The target is a bacterial protein of the DUF3788 family, possibly a single domain of it. Its site combines a strand surface bearing aromatic side chains with flanking loops and helices, and it includes many basic residues.

Target sequence: MMQLLELRLMPYTACMDTEKAIQLLRDEKVFPSEDVLVGAAGTYYGVYREYVDLLLDRGISVDWRYYKDGRAWLGKAVKGTRTVCWLSLWEGFFRVSFYIAMRLRGEFGKLAINEELLDRAMRQPPVGKLLPIVVEVTGRQQAADLMEIVAFKLNFK

Starting design, a 90-residue helical minibinder: NEELEKKIKEKQEIVEARKKRLEEAKKKFDEKVKAGELTPEKEKEISEMLSAIEKALAQAEAELKNGNVGFDLIQIRMAMDSAFDESGLQ

Folding the sequences together gives this model.
Amino acid sequence: MMQLLELRLMPYTACMDTEKAIQLLRDEKVFPSEDVLVGAAGTYYGVYREYVDLLLDRGISVDWRYYKDGRAWLGKAVKGTRTVCWLSLWEGFFRVSFYIAMRLRGEFGKLAINEELLDRAMRQPPVGKLLPIVVEVTGRQQAADLMEIVAFKLNFK
Amino acid sequence: NEELEKKIKEKQEIVEARKKRLEEAKKKFDEKVKAGELTPEKEKEISEMLSAIEKALAQAEAELKNGNVGFDLIQIRMAMDSAFDESGLQ
């Protein structure tokens, strides 16, 4: 049985493995229109756009809102009432965050995706009874693996 | 330090708002239990999830009382959104 490692506060530096990572879209007054997203994402805009379009093909829409608790615009991806994932833009990559039930950790670990990506994505400490899955995307290889994670999220409850 | 006190107050307001959202979710959870809408397994799972979120918010509150602001509350929000959407407690 588990005495759980409980949900706990994460220091700014302990939440992420990337040192010196700089989050973008931090001006509350600047809504991330397509022009803003192109400028912020730069070289990875194409991969970001393809991912969002693939989400739309599956009925998953992305709603950008400014969140004071992180002082940034985040994209919340939803299908109906289900939160599928969260998007954030950073210098050099975009980040996709999923939360899955801890009981599914074993099943998630069996996904046929890049092993280094899987290992890194599963290093996050638990948040409640949820396992954060974090993917940092710079290219299409990672985006294809993302869609496997999306399918997993949609097929398991 | 006035900058520190401002940061503490801002995070305290966020924590209080999330505690209120958690209490609303608890009420919805109680209604679902009374209505017989949950299996025993789901009831236990959701109950433990709500307890874990409550503990995280209490930790944040304690850190703020000690003057510690070196943490980000966004991960708790993401977890709450995901968990409550999956459990019908939004």

The binder's third helix lay across target Trp86 and Tyr99, its second ran past target Val127 to Lys129, and its first reached target Asp69. All structures and binding effects here were computed, and would need experiments to confirm them.

## Mutant 1: Ile14Tyr

Under Ile14Tyr, predicted affinity held steady. In the first helix, isoleucine had rested against target Asp69. Tyrosine kept that contact, reached target Lys68 and hydrogen-bonded to its backbone, but binder Ala60 lost touch with target Leu9. The starting design remained the incumbent, the best so far.

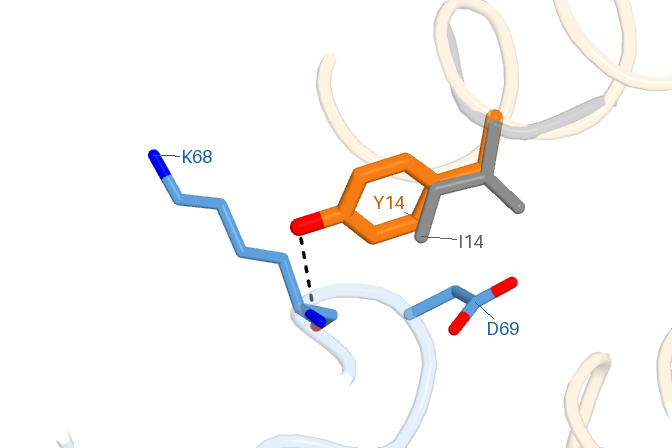
Ile14Tyr beside target Lys68 and Asp69, with the old side chain gray, the new one orange and target residues blue. These views use one predicted model apiece and draw its polar contacts as dashes; the description keeps to bonds found in a majority of the models.

## Mutant 2: Ser82Leu

The Ser82Leu mutant's predicted affinity sank far below the incumbent's. Serine in the third helix had sat against target Tyr99, whereas leucine yielded no reliable binding arrangement. The larger, nonpolar side chain may not have fitted, and it was dropped.

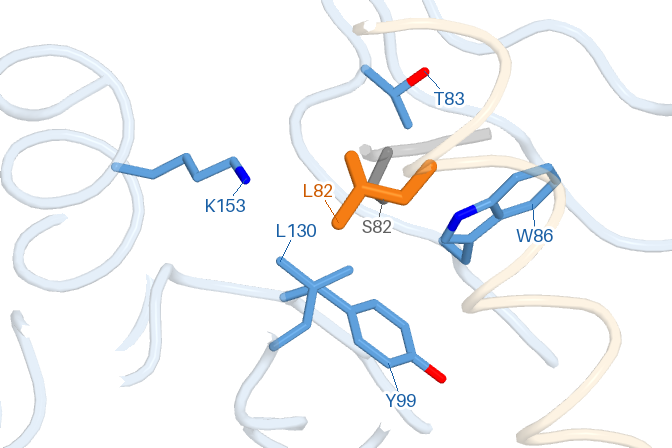
Ser82Leu among target Thr83, Trp86, Tyr99, Leu130 and Lys153.

## Mutant 3: Ala56Leu

Ala56Leu improved modelled engagement of the target. This second-helix position exchanged alanine's contact with target Leu7 for one with Val127, plausibly because leucine's longer hydrocarbon could reach that nonpolar loop residue. Binder Glu45 also settled against target Arg103, while binder Ala60 left target Leu9. The mutant became the incumbent.

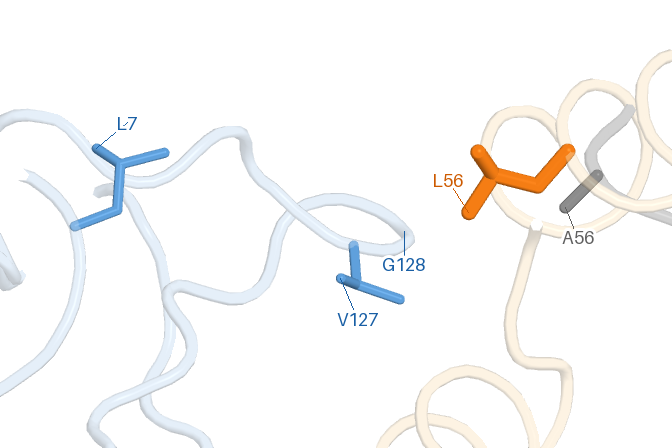
Ala56Leu with target Leu7, Val127 and Gly128.

## Mutant 4: Asp72Thr, Gln75Glu and Ser82His

Against the incumbent, Asp72Thr, Gln75Glu and Ser82His together were predicted to bind worse. Binder positions 72, in a loop, and 75, in the third helix, only grazed the target before and after. Binder His82 pressed against target Thr83 and Tyr99 and hydrogen-bonded to Lys153 and the Tyr99 backbone. Crowding may have outweighed those bonds, but no single replacement could be blamed, and none was kept.

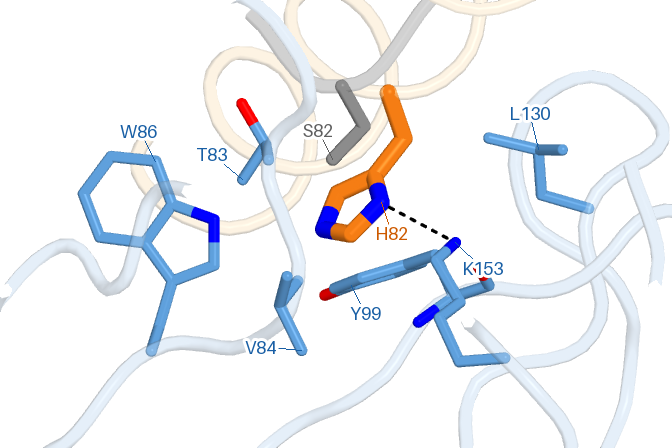
Ser82His among target Thr83, Val84, Trp86, Tyr99, Leu130 and Lys153.

## Mutant 5: Ser82Phe

With Ser82Phe, the binder's modelled grip loosened sharply. Serine had only brushed target Thr83, Trp86 and Tyr99, while phenylalanine lay against Tyr99 and Leu130. However, binder Glu86 lost its salt bridge to target Lys153, suggesting that making room for the ring disturbed neighbouring contacts. Serine stayed.

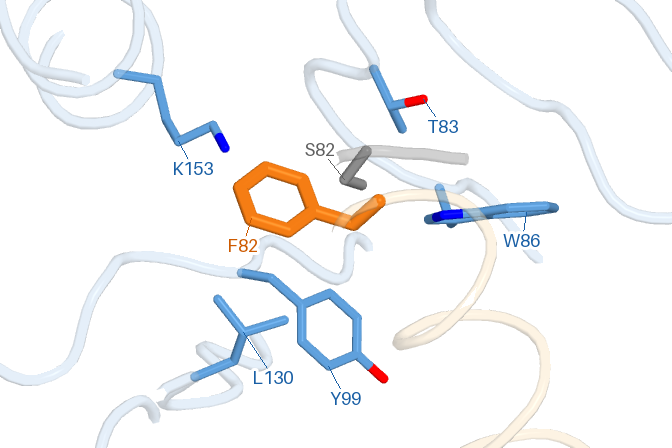
Ser82Phe with target Trp86, Tyr99, Leu130 and Lys153.

## Mutant 6: Asp85Leu

Under Asp85Leu, predicted affinity fell steeply. This third-helix aspartate had hydrogen-bonded to target Thr83, and with leucine the binder could not be placed with confidence. A hydrocarbon side chain cannot make that bond and probably suited this polar patch poorly. Aspartate was retained.

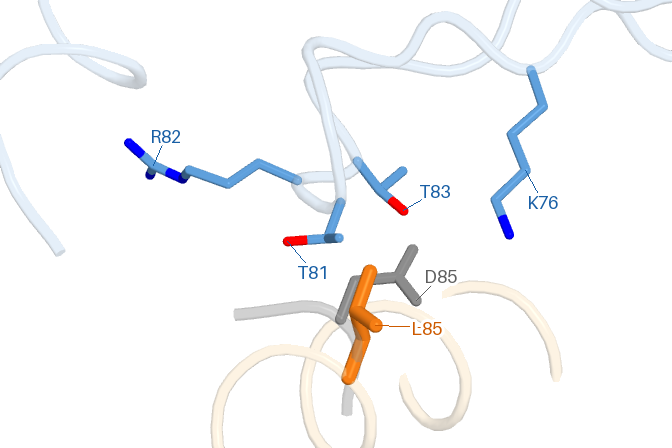
Asp85Leu near target Lys76, Thr81, Arg82 and Thr83.

## Mutant 7: Leu56Thr, Ala79Phe and Ser82Leu

With Leu56Thr, Ala79Phe and Ser82Leu, computed affinity dropped far below the incumbent's. Binder Leu56 had touched target Val127, and binder Ala79 both Val127 and Tyr99, but the mutant gave no dependable complex. Ser82Leu alone had done similar damage, so the other two replacements could not be judged. All three were discarded.

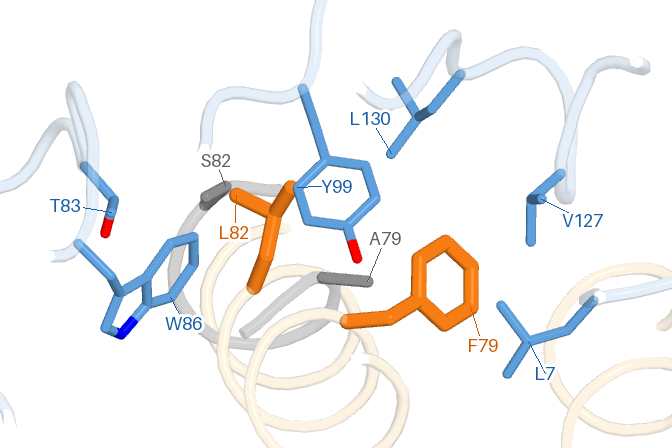
Ala79Phe and Ser82Leu with target Trp86, Tyr99, Val127 and Leu130.

## Mutant 8: Ile53Lys

Ile53Lys greatly reduced predicted engagement. Isoleucine in the second helix had scarcely reached target Gly128, and lysine found no lasting partner. Farther away, binder Asp81 lost its salt bridge to target Lys76. Isoleucine may have supported the binder's own helix packing, though the contacts did not establish this. The incumbent stood.

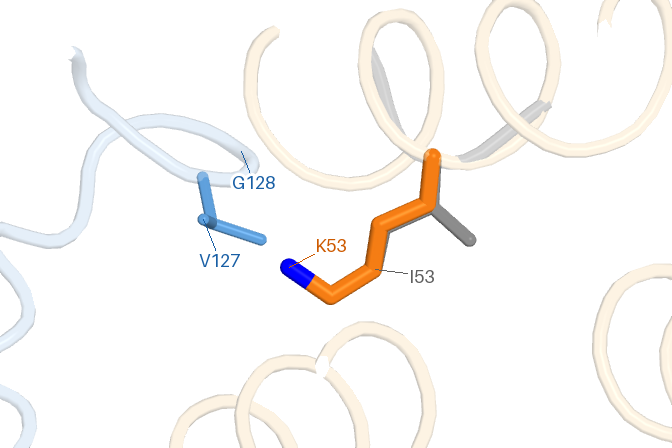
Ile53Lys near target Val127 and Gly128, with the old binder overlaid on the new pose.

## Mutant 9: Ile14Met

Ile14Met was equivalent to the incumbent in predicted binding. Methionine preserved the contact with target Asp69 and added Lys68, but as with tyrosine, covering more of this loop brought no evident benefit. It was not adopted.

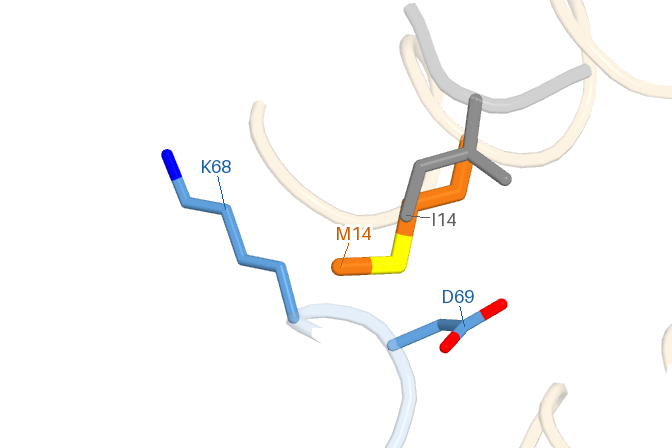
Ile14Met beside target Lys68 and Asp69.

## Mutant 10: Ile14Arg

The modelled grip of the Ile14Arg mutant neither tightened nor loosened. Arginine leaned on target Lys68 and turned the contact with Asp69 into a salt bridge, while binder Glu10 lost its bridge to target Arg71. One charge pair may have offset the other. Isoleucine remained.

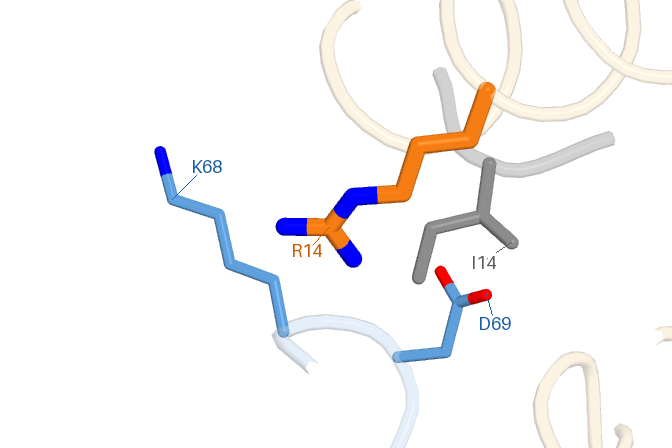
Ile14Arg beside target Lys68 and Asp69.

## Mutant 11: Glu10Asp

Under Glu10Asp, expected affinity stayed about level. Glutamate in the first helix had formed a salt bridge with target Arg71, whereas the shorter aspartate made no consistent target contact. That bridge therefore seemed to contribute little. The incumbent was unchanged.

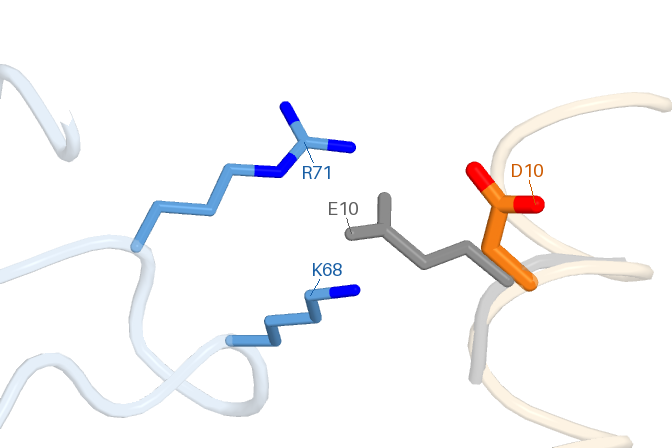
Glu10Asp near target Lys68 and Arg71.

## Mutant 12: Asp81His

The Asp81His mutant's predicted affinity rose above the incumbent's. Both side chains lay against target Lys76 and Trp86 from the third helix, but histidine replaced the salt bridge to Lys76 with a hydrogen bond. Its ring may have suited the tryptophan while still offering the lysine a polar partner. His81 joined Leu56 in the incumbent.

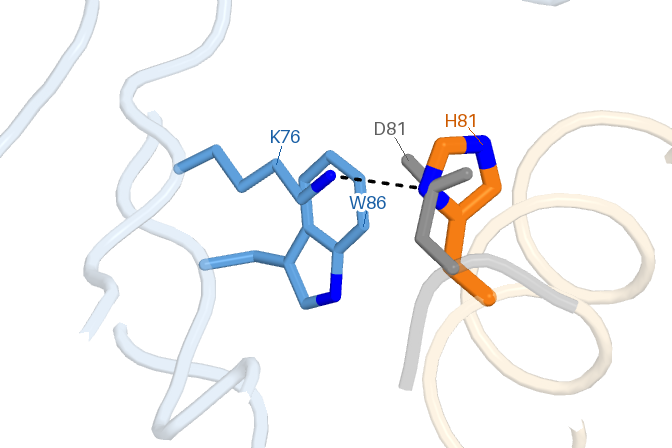
Asp81His with target Lys76 and Trp86.

## Mutant 13: Glu86Asp

Glu86Asp improved computed engagement. In the incumbent, this glutamate near the end of the third helix had paired only with target Arg82; aspartate bridged both Arg82 and Lys153. Binder Ser82 also settled against target Tyr99. The shorter side chain apparently positioned the same charge better, and it was carried forward.

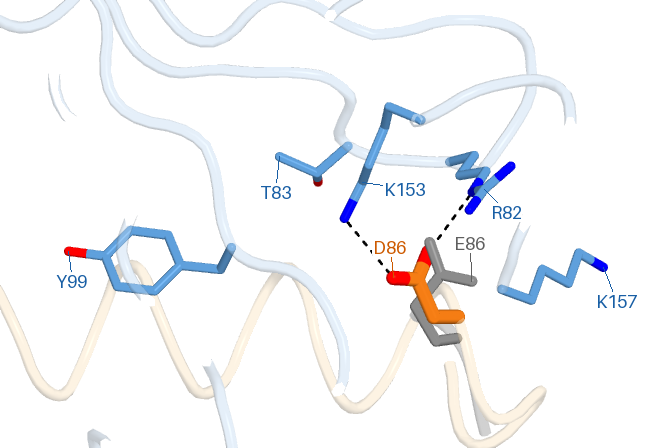
Glu86Asp with target Arg82, Tyr99, Lys153 and Lys157.

## Mutant 14: Ser82Asp

Against the incumbent, Ser82Asp was predicted to bind far worse. Aspartate kept serine's contact with target Tyr99 and added contact with Thr83, a hydrogen bond to Trp86 and a salt bridge to Lys153. Losses elsewhere included binder Ala83's contact with target Leu130. The new bonds did not explain the result; confining a larger, charged group may have cost more than they returned. Serine stayed.

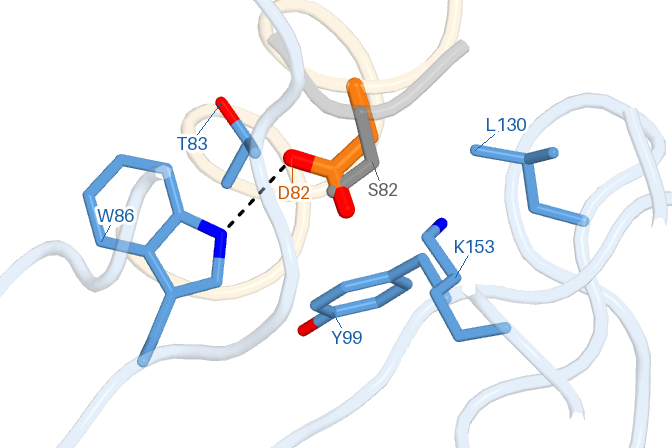
Ser82Asp among target Thr83, Trp86, Tyr99, Leu130 and Lys153.

## Mutant 15: Arg18Tyr, Met78Gln and His81Asp

With Arg18Tyr, Met78Gln and His81Asp, the modelled grip tightened. In the first helix, Tyr18 hydrogen-bonded to target Asp69, which arginine had only skimmed. In the third, Gln78 kept methionine's contacts with target Trp86 and Tyr99 and added a hydrogen bond to Tyr99, while Asp81 restored the salt bridge to target Lys76. These polar gains may have outweighed binder Ile74's lost contacts with target Tyr67 and Leu74, but no replacement could be credited alone. All three entered the incumbent, undoing Asp81His.

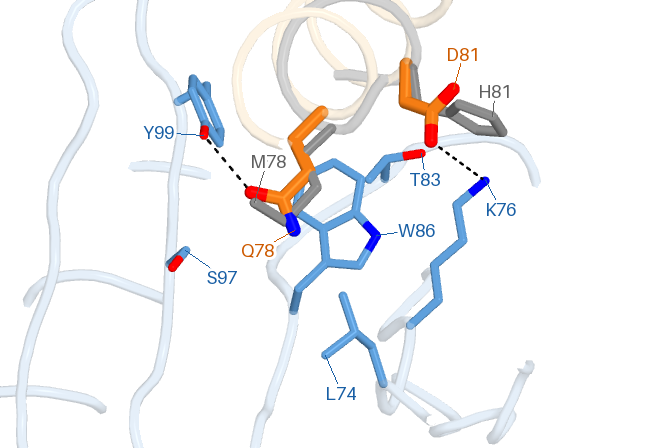
Met78Gln and His81Asp with target Leu74, Lys76, Trp86 and Tyr99.

## Mutant 16: Ala83Phe

Under Ala83Phe, predicted affinity held steady. Both side chains met target Leu130 from the third helix. Binder Glu48 gained a salt bridge to target Lys129, but binder Leu56 and Ala79 lost contact with target Val127 and Leu130, respectively. The ring seemed to redistribute contacts without net benefit, and was not kept.

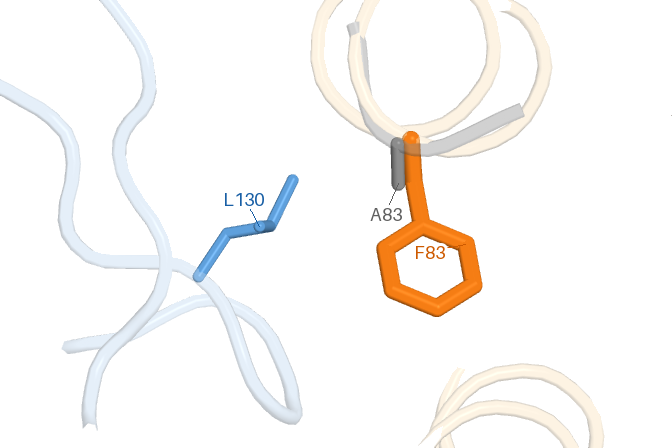
Ala83Phe beside target Leu130.

## The final design

Mutant 15 was the best overall, with far better predicted binding than the start. It carried Arg18Tyr, Ala56Leu, Met78Gln and Glu86Asp, and its interface was modelled with confidence.

Final sequence: NEELEKKIKEKQEIVEAYKKRLEEAKKKFDEKVKAGELTPEKEKEISEMLSAIEKLLAQAEAELKNGNVGFDLIQIRQAMDSAFDDSGLQ

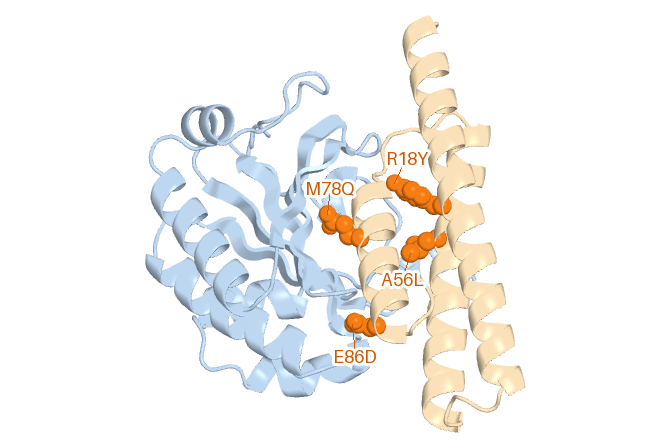
The final complex, with the target pale blue, the binder pale orange and side chains that differ from the start as orange spheres.

## What the predictions favored

The binder's third helix carried the interface, with Gln78 against target Trp86 and Tyr99 and with Ala79 against target Tyr99, Val127 and Leu130. The predictions favored a small serine at 82, which in the final model hydrogen-bonded to target Lys153 and the Tyr99 backbone. They also favored aspartate at 85 for target Thr83, and aspartate over glutamate at 86 for target Arg82 and Lys153. Position 81 accommodated histidine or aspartate as a polar partner for target Lys76.

On the second helix, the preference was for hydrophobic side chains: leucine at 56, facing target Val127, and isoleucine at 53. Binder Tyr18 and Gln78 were supported only as a set with Asp81, while positions 10, 14 and 83 tolerated the replacements tried without gaining from them. The predictions argued most strongly against lysine at 53, leucine at 85 and larger side chains at 82, even ones that added contacts.